# Fitting a helical minibinder to YbeY

How can one small protein satisfy a surface that mixes oily side chains with both kinds of charge? This site on YbeY, a bacterial ribonuclease involved in rRNA maturation, places acidic strands between a partly hydrophobic helical edge and loops bearing prolines and arginines. Covering nonpolar surface is generally favorable, but a charge that loses its water needs a new partner.

Every structure and outcome here reflects a computed view of the interface, not a laboratory measurement.

Target sequence: MIQIEIVADAKFPFDRTALRIHLTKVLVKYKLVDDVEIDVQVVGGRKMSELHKIYMELPGPTDVLSFPLNDPADDRPFISSPDGILRLGDIVVCYSEAVTQALEKQCKVDSQIQFLAEHGLMHLLGFHHE

Starting minibinder, 71 residues: GLERFIEKLVEKVVSEEPIPSDEYFERYVKYIRIKAMIPFVDDKNVTEEKIEKMVRKEYERLVKIYKEYAQ

The predicted pose of the binder on its target:
Amino acid sequence: MIQIEIVADAKFPFDRTALRIHLTKVLVKYKLVDDVEIDVQVVGGRKMSELHKIYMELPGPTDVLSFPLNDPADDRPFISSPDGILRLGDIVVCYSEAVTQALEKQCKVDSQIQFLAEHGLMHLLGFHHE
Amino acid sequence: GLERFIEKLVEKVVSEEPIPSDEYFERYVKYIRIKAMIPFVDDKNVTEEKIEKMVRKEYERLVKIYKEYAQ
């Protein structure tokens, strides 16, 4: 079973079902179809700025951050939890940055959130790209 | 609050046998520090050190409980 936990304040509206479907398709593409969990959090600019400062030592908000439990850049192998679930980590998406970028690209906010979350997932899977 | 949130996260890991290996738990502690910080990052009373102490305390509590049931 693929498990995607989504946490967001109600003041940040988006299609959670579409996001789950999108990220599930990405996981299936990479053959991660059973006993996998990721967490996605959608936050505002203030919280994202604090996270960006604390963990990346950079000022201001960014559009997406990822926090791997199983970091592919780490020399240690991937490790499953005792319950047999492979927990990849957390993806944090900045809602206000997603809105700004959706306006610039003339696309839907839901599409931009899905794009940013996929970018974060690729980082959790060990693909480091822009 | 923070304490309740941490209790749920640790319980998710230490819910049944087998008890987590020390290597898994140490990676999990690092992960939980970050995971707990995200919703509480703007609370001045919450630090990664405080979170780590709470996680380790709860883990030790649950491991002791599971060992007592095994006897």

The binder meets the target mainly through its second helix. All edits are to the binder, and each mutant is built from and compared with the parent, the best design so far.

## Helix 2 across the target's strands

The first mutant combines K35R and E48W. Binder K35, on helix 2, forms salt bridges with target D39 and D90, while E48, on helix 3, packs against and hydrogen-bonds to target Y55. These edits make for a worse predicted binder, so the parent stays. The mutant has no reliable placement on the target, leaving the role of each edit unclear.

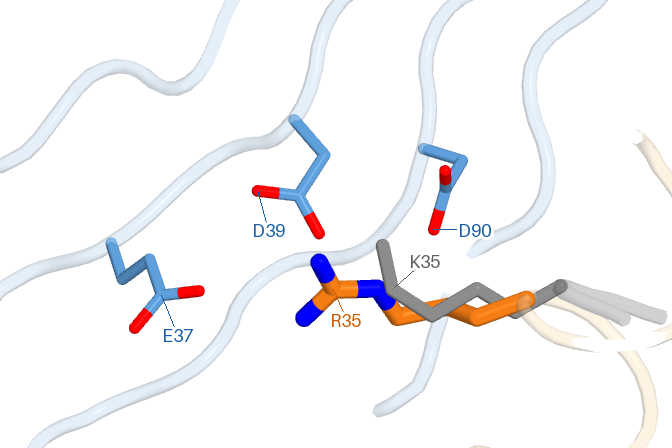
K35R overlaid on the parent's pose near target E37, D39 and D90, with the old side chain gray, the new one orange and target residues blue. Throughout, dashed lines are the polar contacts of just the one model drawn; the text counts only contacts that most of the models share.

Next come K35H, P39S and V41Q. Besides the lysine's salt bridges, these involve P39, whose backbone hydrogen-bonds to target K47, and loop residue V41, which rests on target K47, E50 and L51. The takeaway is that predicted binding deteriorates. No dependable complex emerges, but histidine, being mostly neutral, is plausibly a poor partner for two aspartates.

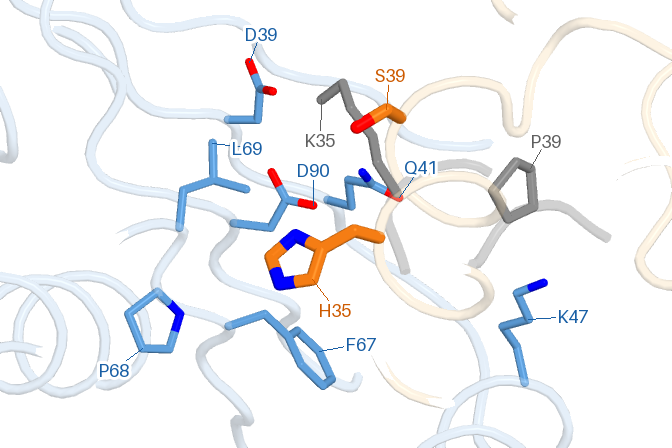
K35H and P39S, with target D39, K47 and D90 among the residues drawn.

R27W, M37V and I38Q all alter helix 2. R27 lies against target L69, R76 and I79 and hydrogen-bonds to the P77 backbone, M37 grazes target Y55, and I38 nestles among target Q41, L51, F67, D90 and V92. The predicted effect is unfavorable for binding. The geometry is uncertain, though a polar glutamine may sit badly in that largely oily patch.

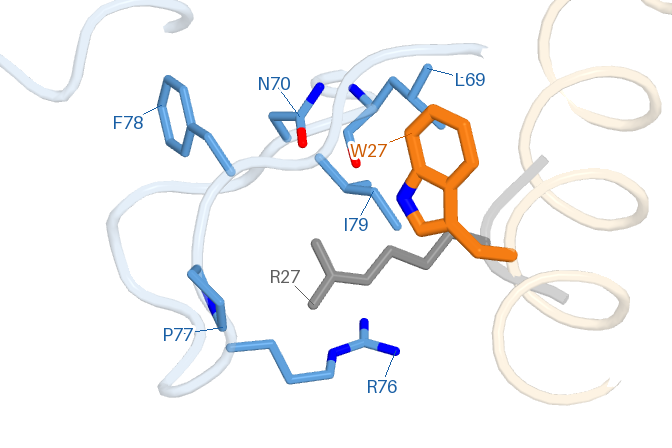
R27W overlaid on the parent's pose beside target L69, R76, P77 and I79.

R27K, I34V and I38L revisit two of those positions and add I34, which leans on target Y55 and F67. With these edits, the complex is expected to form less readily. There is no trustworthy pose to show why. Keeping the chemical class does not keep the shape, however: leucine branches differently from isoleucine, and lysine offers fewer hydrogen bonds than arginine.

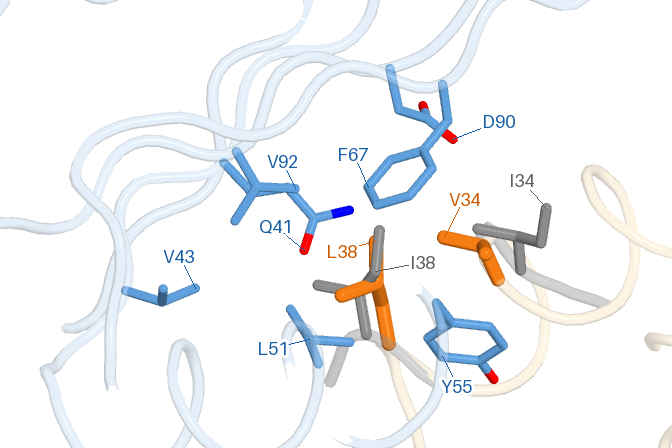
I38L and I34V with target Q41, L51, Y55, F67 and V92.

## The target's loops and neighboring acids

Y24F removes the hydroxyl from a helix 2 ring lying along target I79, S80, S81 and P82, while A70P changes a tail residue with no lasting target contact. In this mutant, predicted recognition of the target improves, and it becomes the parent. F24 keeps the same neighbors, and new packing appears between binder P18 and target P82, binder Y28 and target L69, and binder K35 and target D90. The hydroxyl seems dispensable, but either edit could supply the gain.

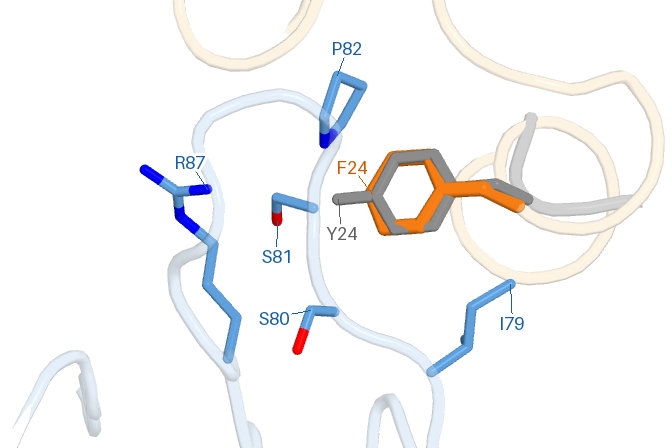
Y24F beside target I79, S80, S81, P82 and R87.

Y31L and Y69H replace two tyrosines. Y31, midway along helix 2, covers target L69, G89 and D90 and hydrogen-bonds to D90; Y69, in the tail, has no regular partner. The prediction marks this pair as strongly affinity-reducing. The mutant cannot be placed with confidence, but leucine lacks both the reach and the hydrogen-bond donor that position 31 may need.

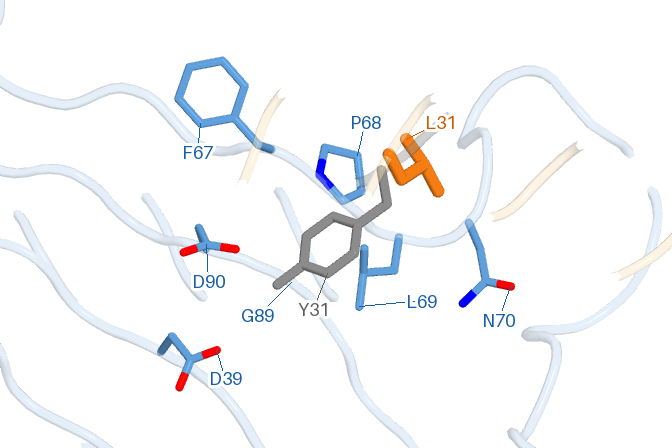
Y31L with target D39, L69, G89 and D90.

E23D shortens an acid that touches target I79, and P39E replaces the proline whose backbone bonds to target K47. Together they make for a worse predicted binder. D23 gains a salt bridge to target R76 and E39 keeps the backbone bond, but binder K12 loses its bridge to target E37, and binder P18 and P20 leave target P82. Those losses may outweigh the new ion pair.

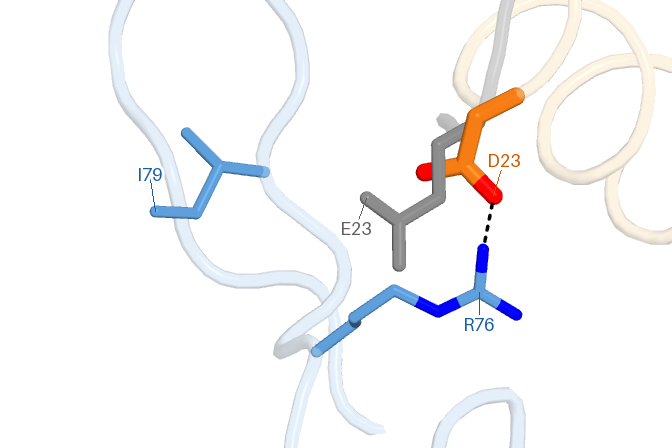
E23D beside target R76 and I79.

E23D returns with K35R, changing the residues that meet target I79 and the D39 and D90 pair, respectively. Here, modelled binding deteriorates. D23 again pairs with target R76, while R35 touches both target aspartates but bridges only D39. Lysine may fit between these acids better, although E23D could also be responsible.

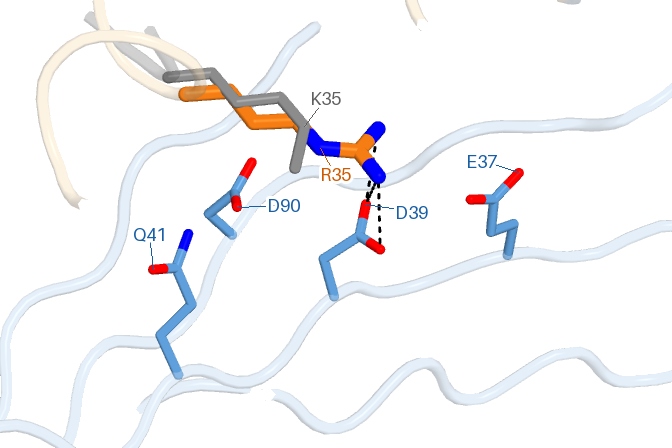
K35R among target E37, D39, Q41 and D90.

Y28R and I34T change helix 2 residues that rest on target L69 and on target Y55 and F67, respectively. The computed effect on binding is unfavorable. R28 hydrogen-bonds to target S81 but approaches the like charge of target R87, while T34 keeps both aromatic neighbors. Repulsion, or a hydroxyl in nonpolar surroundings, could explain the decline.

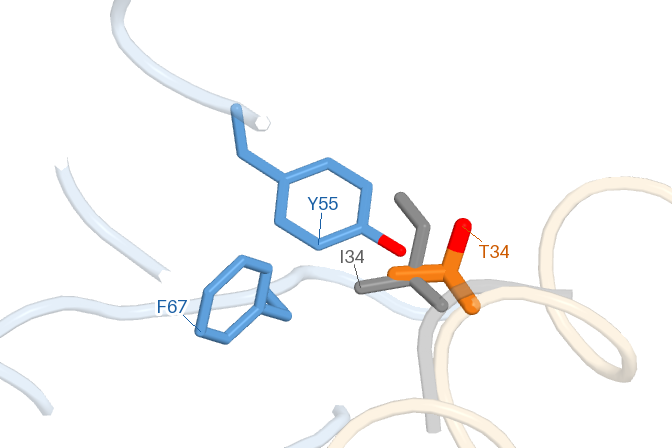
I34T beside target Y55 and F67.

K35Y and M37F put rings in place of the lysine bridging target D39 and D90 and the methionine brushing target Y55. The complex is predicted to form far less readily. No credible arrangement emerges, but as with histidine, removing the positive charge at 35 may leave the target's acids uncompensated.

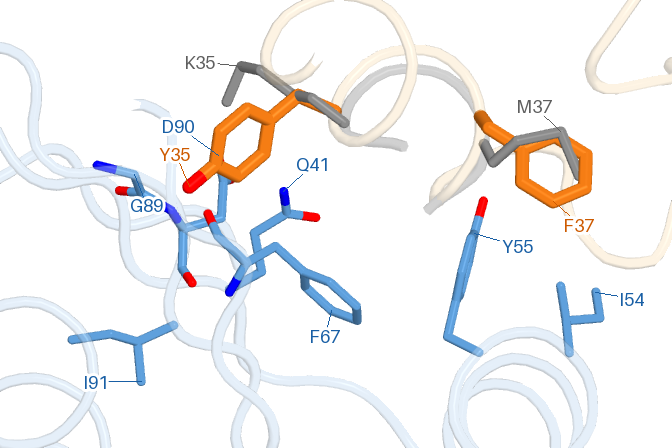
K35Y and M37F overlaid on the parent's pose near target I54, Y55, F67 and D90.

Y28H and Y31K replace two rings that touch target L69, the second of which also hydrogen-bonds to target D90. Predicted recognition is far poorer than in the parent. Without a reliable structure, one can only suggest that histidine and lysine fail to reproduce the tyrosines' packing and bonding geometry.

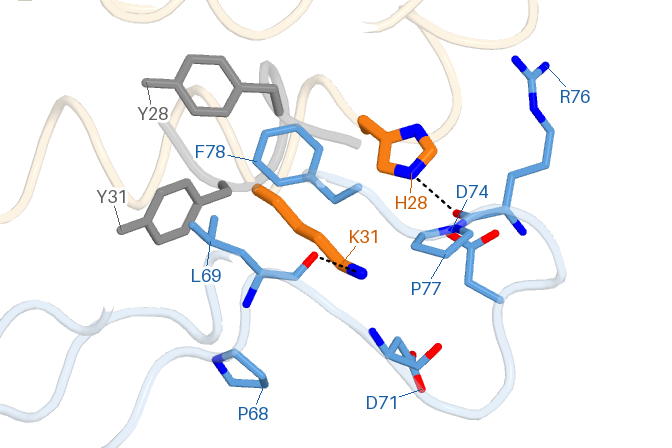
Y31K and Y28H with target L69, D71, D74 and R76.

F24D changes the ring lying along target I79 to P82, and D42P changes a loop residue that only skims target K47. The pair is computed to be strongly affinity-reducing. Its binding mode is unresolved; a small, charged aspartate probably cannot cover the loop as a ring does, and proline may also strain the binder's backbone.

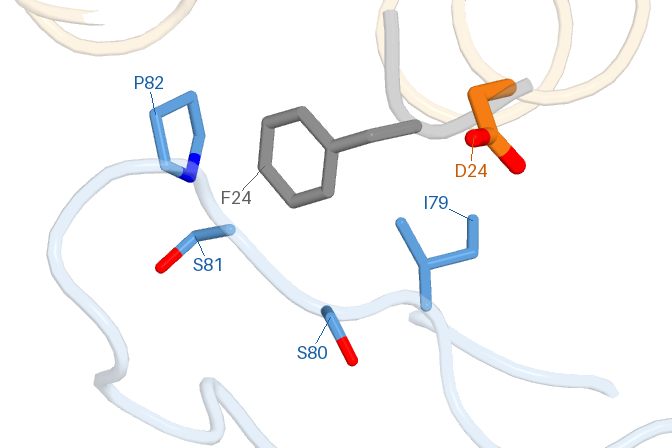
F24D with target I79, S80, S81 and P82.

## The two ends of helix 2

F24Y restores the hydroxyl beside that same target loop, and P39E again replaces the proline next to target K47. The combination makes for a worse predicted binder. Both positions keep their contacts, yet binder K12 parts from target E37, and binder P18 and P20 from target P82. The result is consistent with a preference for phenylalanine at 24, without isolating it.

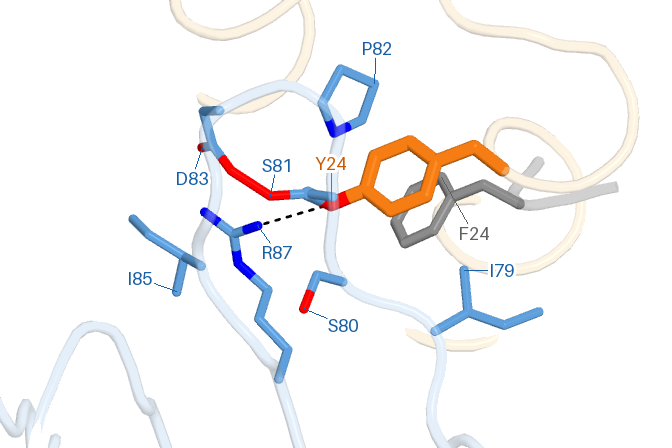
F24Y beside target I79, S80, S81, P82 and D83.

P39E, at the backbone contact with target K47, is now paired with M54F, at a helix 3 position with no persistent target contact. The takeaway is that predicted binding improves greatly, and both edits pass into the new parent. E39 keeps the backbone bond, and F54 still has no steady partner on the target.

Elsewhere, binder E23 bridges to target R76, binder F24 reaches target L69, and binder R27 hydrogen-bonds to target N70. Binder K12 loses both its bridge to target E37 and its proximity to target R87. The edited residues' own contacts do not explain the gain. F54 might adjust how the helices pack, but it is never tested alone.

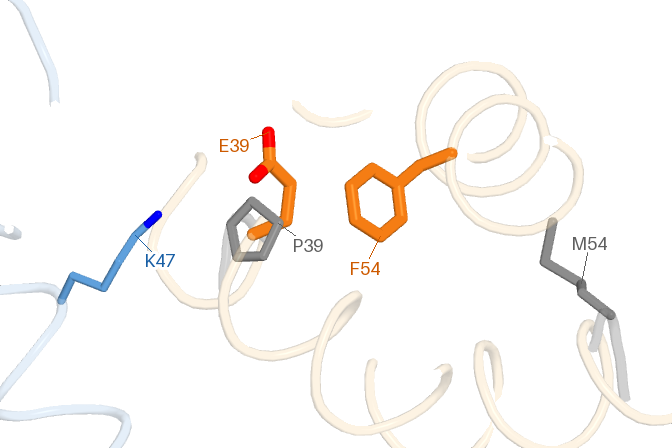
The P39E and M54F mutant, with target K47 drawn.

## The middle of helix 2 and its flanks

E26A, Y31R and I34V come together. E26 makes no stable target contact, Y31 covers target L69, G89 and D90 and bonds to D90, and I34 now touches only target F67. The predicted effect is favorable for binding, and all three edits are carried forward.

R31 forms salt bridges with target E37, D39 and D90, keeps the packing on target L69 and G89, and hydrogen-bonds to the G89 backbone, despite the nearby positive charge of target R87. V34 touches target Y55 and F67. Arginine's flat guanidinium group can donate hydrogen bonds in several directions, which may explain why this mutant fares so differently from those with leucine or lysine at 31. The accompanying edits differ too, so the credit remains shared.

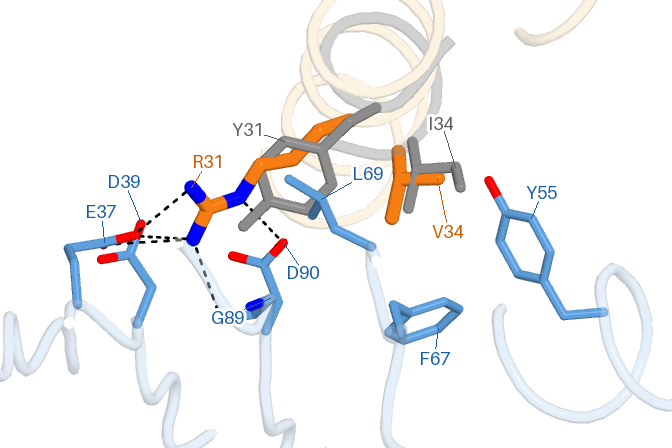
Y31R and I34V among target E37, D39, Y55, F67, L69, G89 and D90.

Now consider R27W, M37Q and D42E. R27 packs along target L69, R76 and I79, bonding to N70 and the L69 and P77 backbones. M37 rests on target I54 and Y55, and D42 pairs with target K47. The complex is expected to form less readily, so the parent stays.

W27 touches target L69, D71 and I79 without the arginine's hydrogen bonds, and Q37 retains only target Y55. E42 loses the salt bridge and approaches the like charge of target E50, while binder R31 lets go of target G89. Any of these changes could contribute.

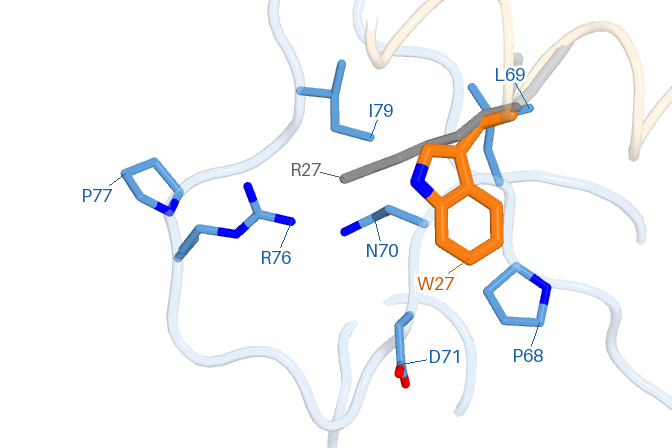
R27W beside target L69, N70, D71, R76, P77 and I79.

## The whole interface

The best design carries Y24F, E26A, Y31R, I34V, P39E, M54F and A70P. It is predicted to bind far better than the start, and its interface is modelled with confidence.

Final sequence: GLERFIEKLVEKVVSEEPIPSDEFFARYVKRIRVKAMIEFVDDKNVTEEKIEKFVRKEYERLVKIYKEYPQ

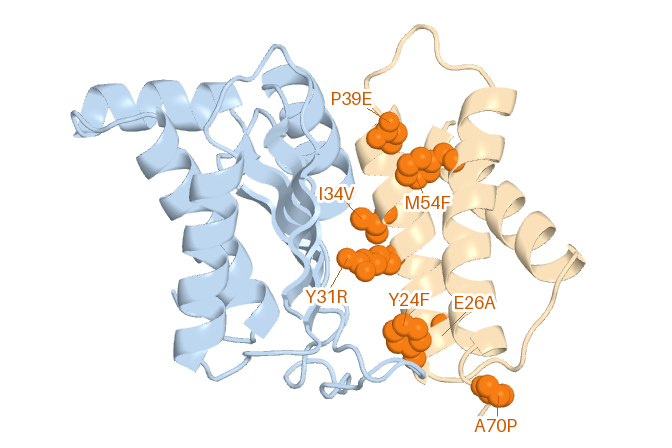
The final complex, with the target pale blue, the binder pale orange and side chains that differ from the start as orange spheres.

Because every mutant combines edits, preferences at single positions remain inferences. At the center, the predictions favor positive side chains of particular shapes facing the target's acids: arginine at binder position 31 for target E37, D39 and D90, and lysine at 35 for the two aspartates.

Toward the target's loops, they favor phenylalanine at 24 against target S81 and P82, and arginine at 27 to combine packing with hydrogen bonds. On the other flank, nonpolar binder residues V34, M37, I38 and V41 cover the patch around target L51, Y55 and F67. At the rim, binder D42 and R61 pair with target K47 and E5, and binder I65, Y66 and Y69 rest on target P82.

The predictions argue against replacing the binder's K35, R27 or I38, even with close relatives, and against leucine or lysine at 31, aspartate at 23 or 24, and polar side chains on the nonpolar flank. They favor designs in which salt bridges come with close packing, since an added ion pair alone does not ensure a gain.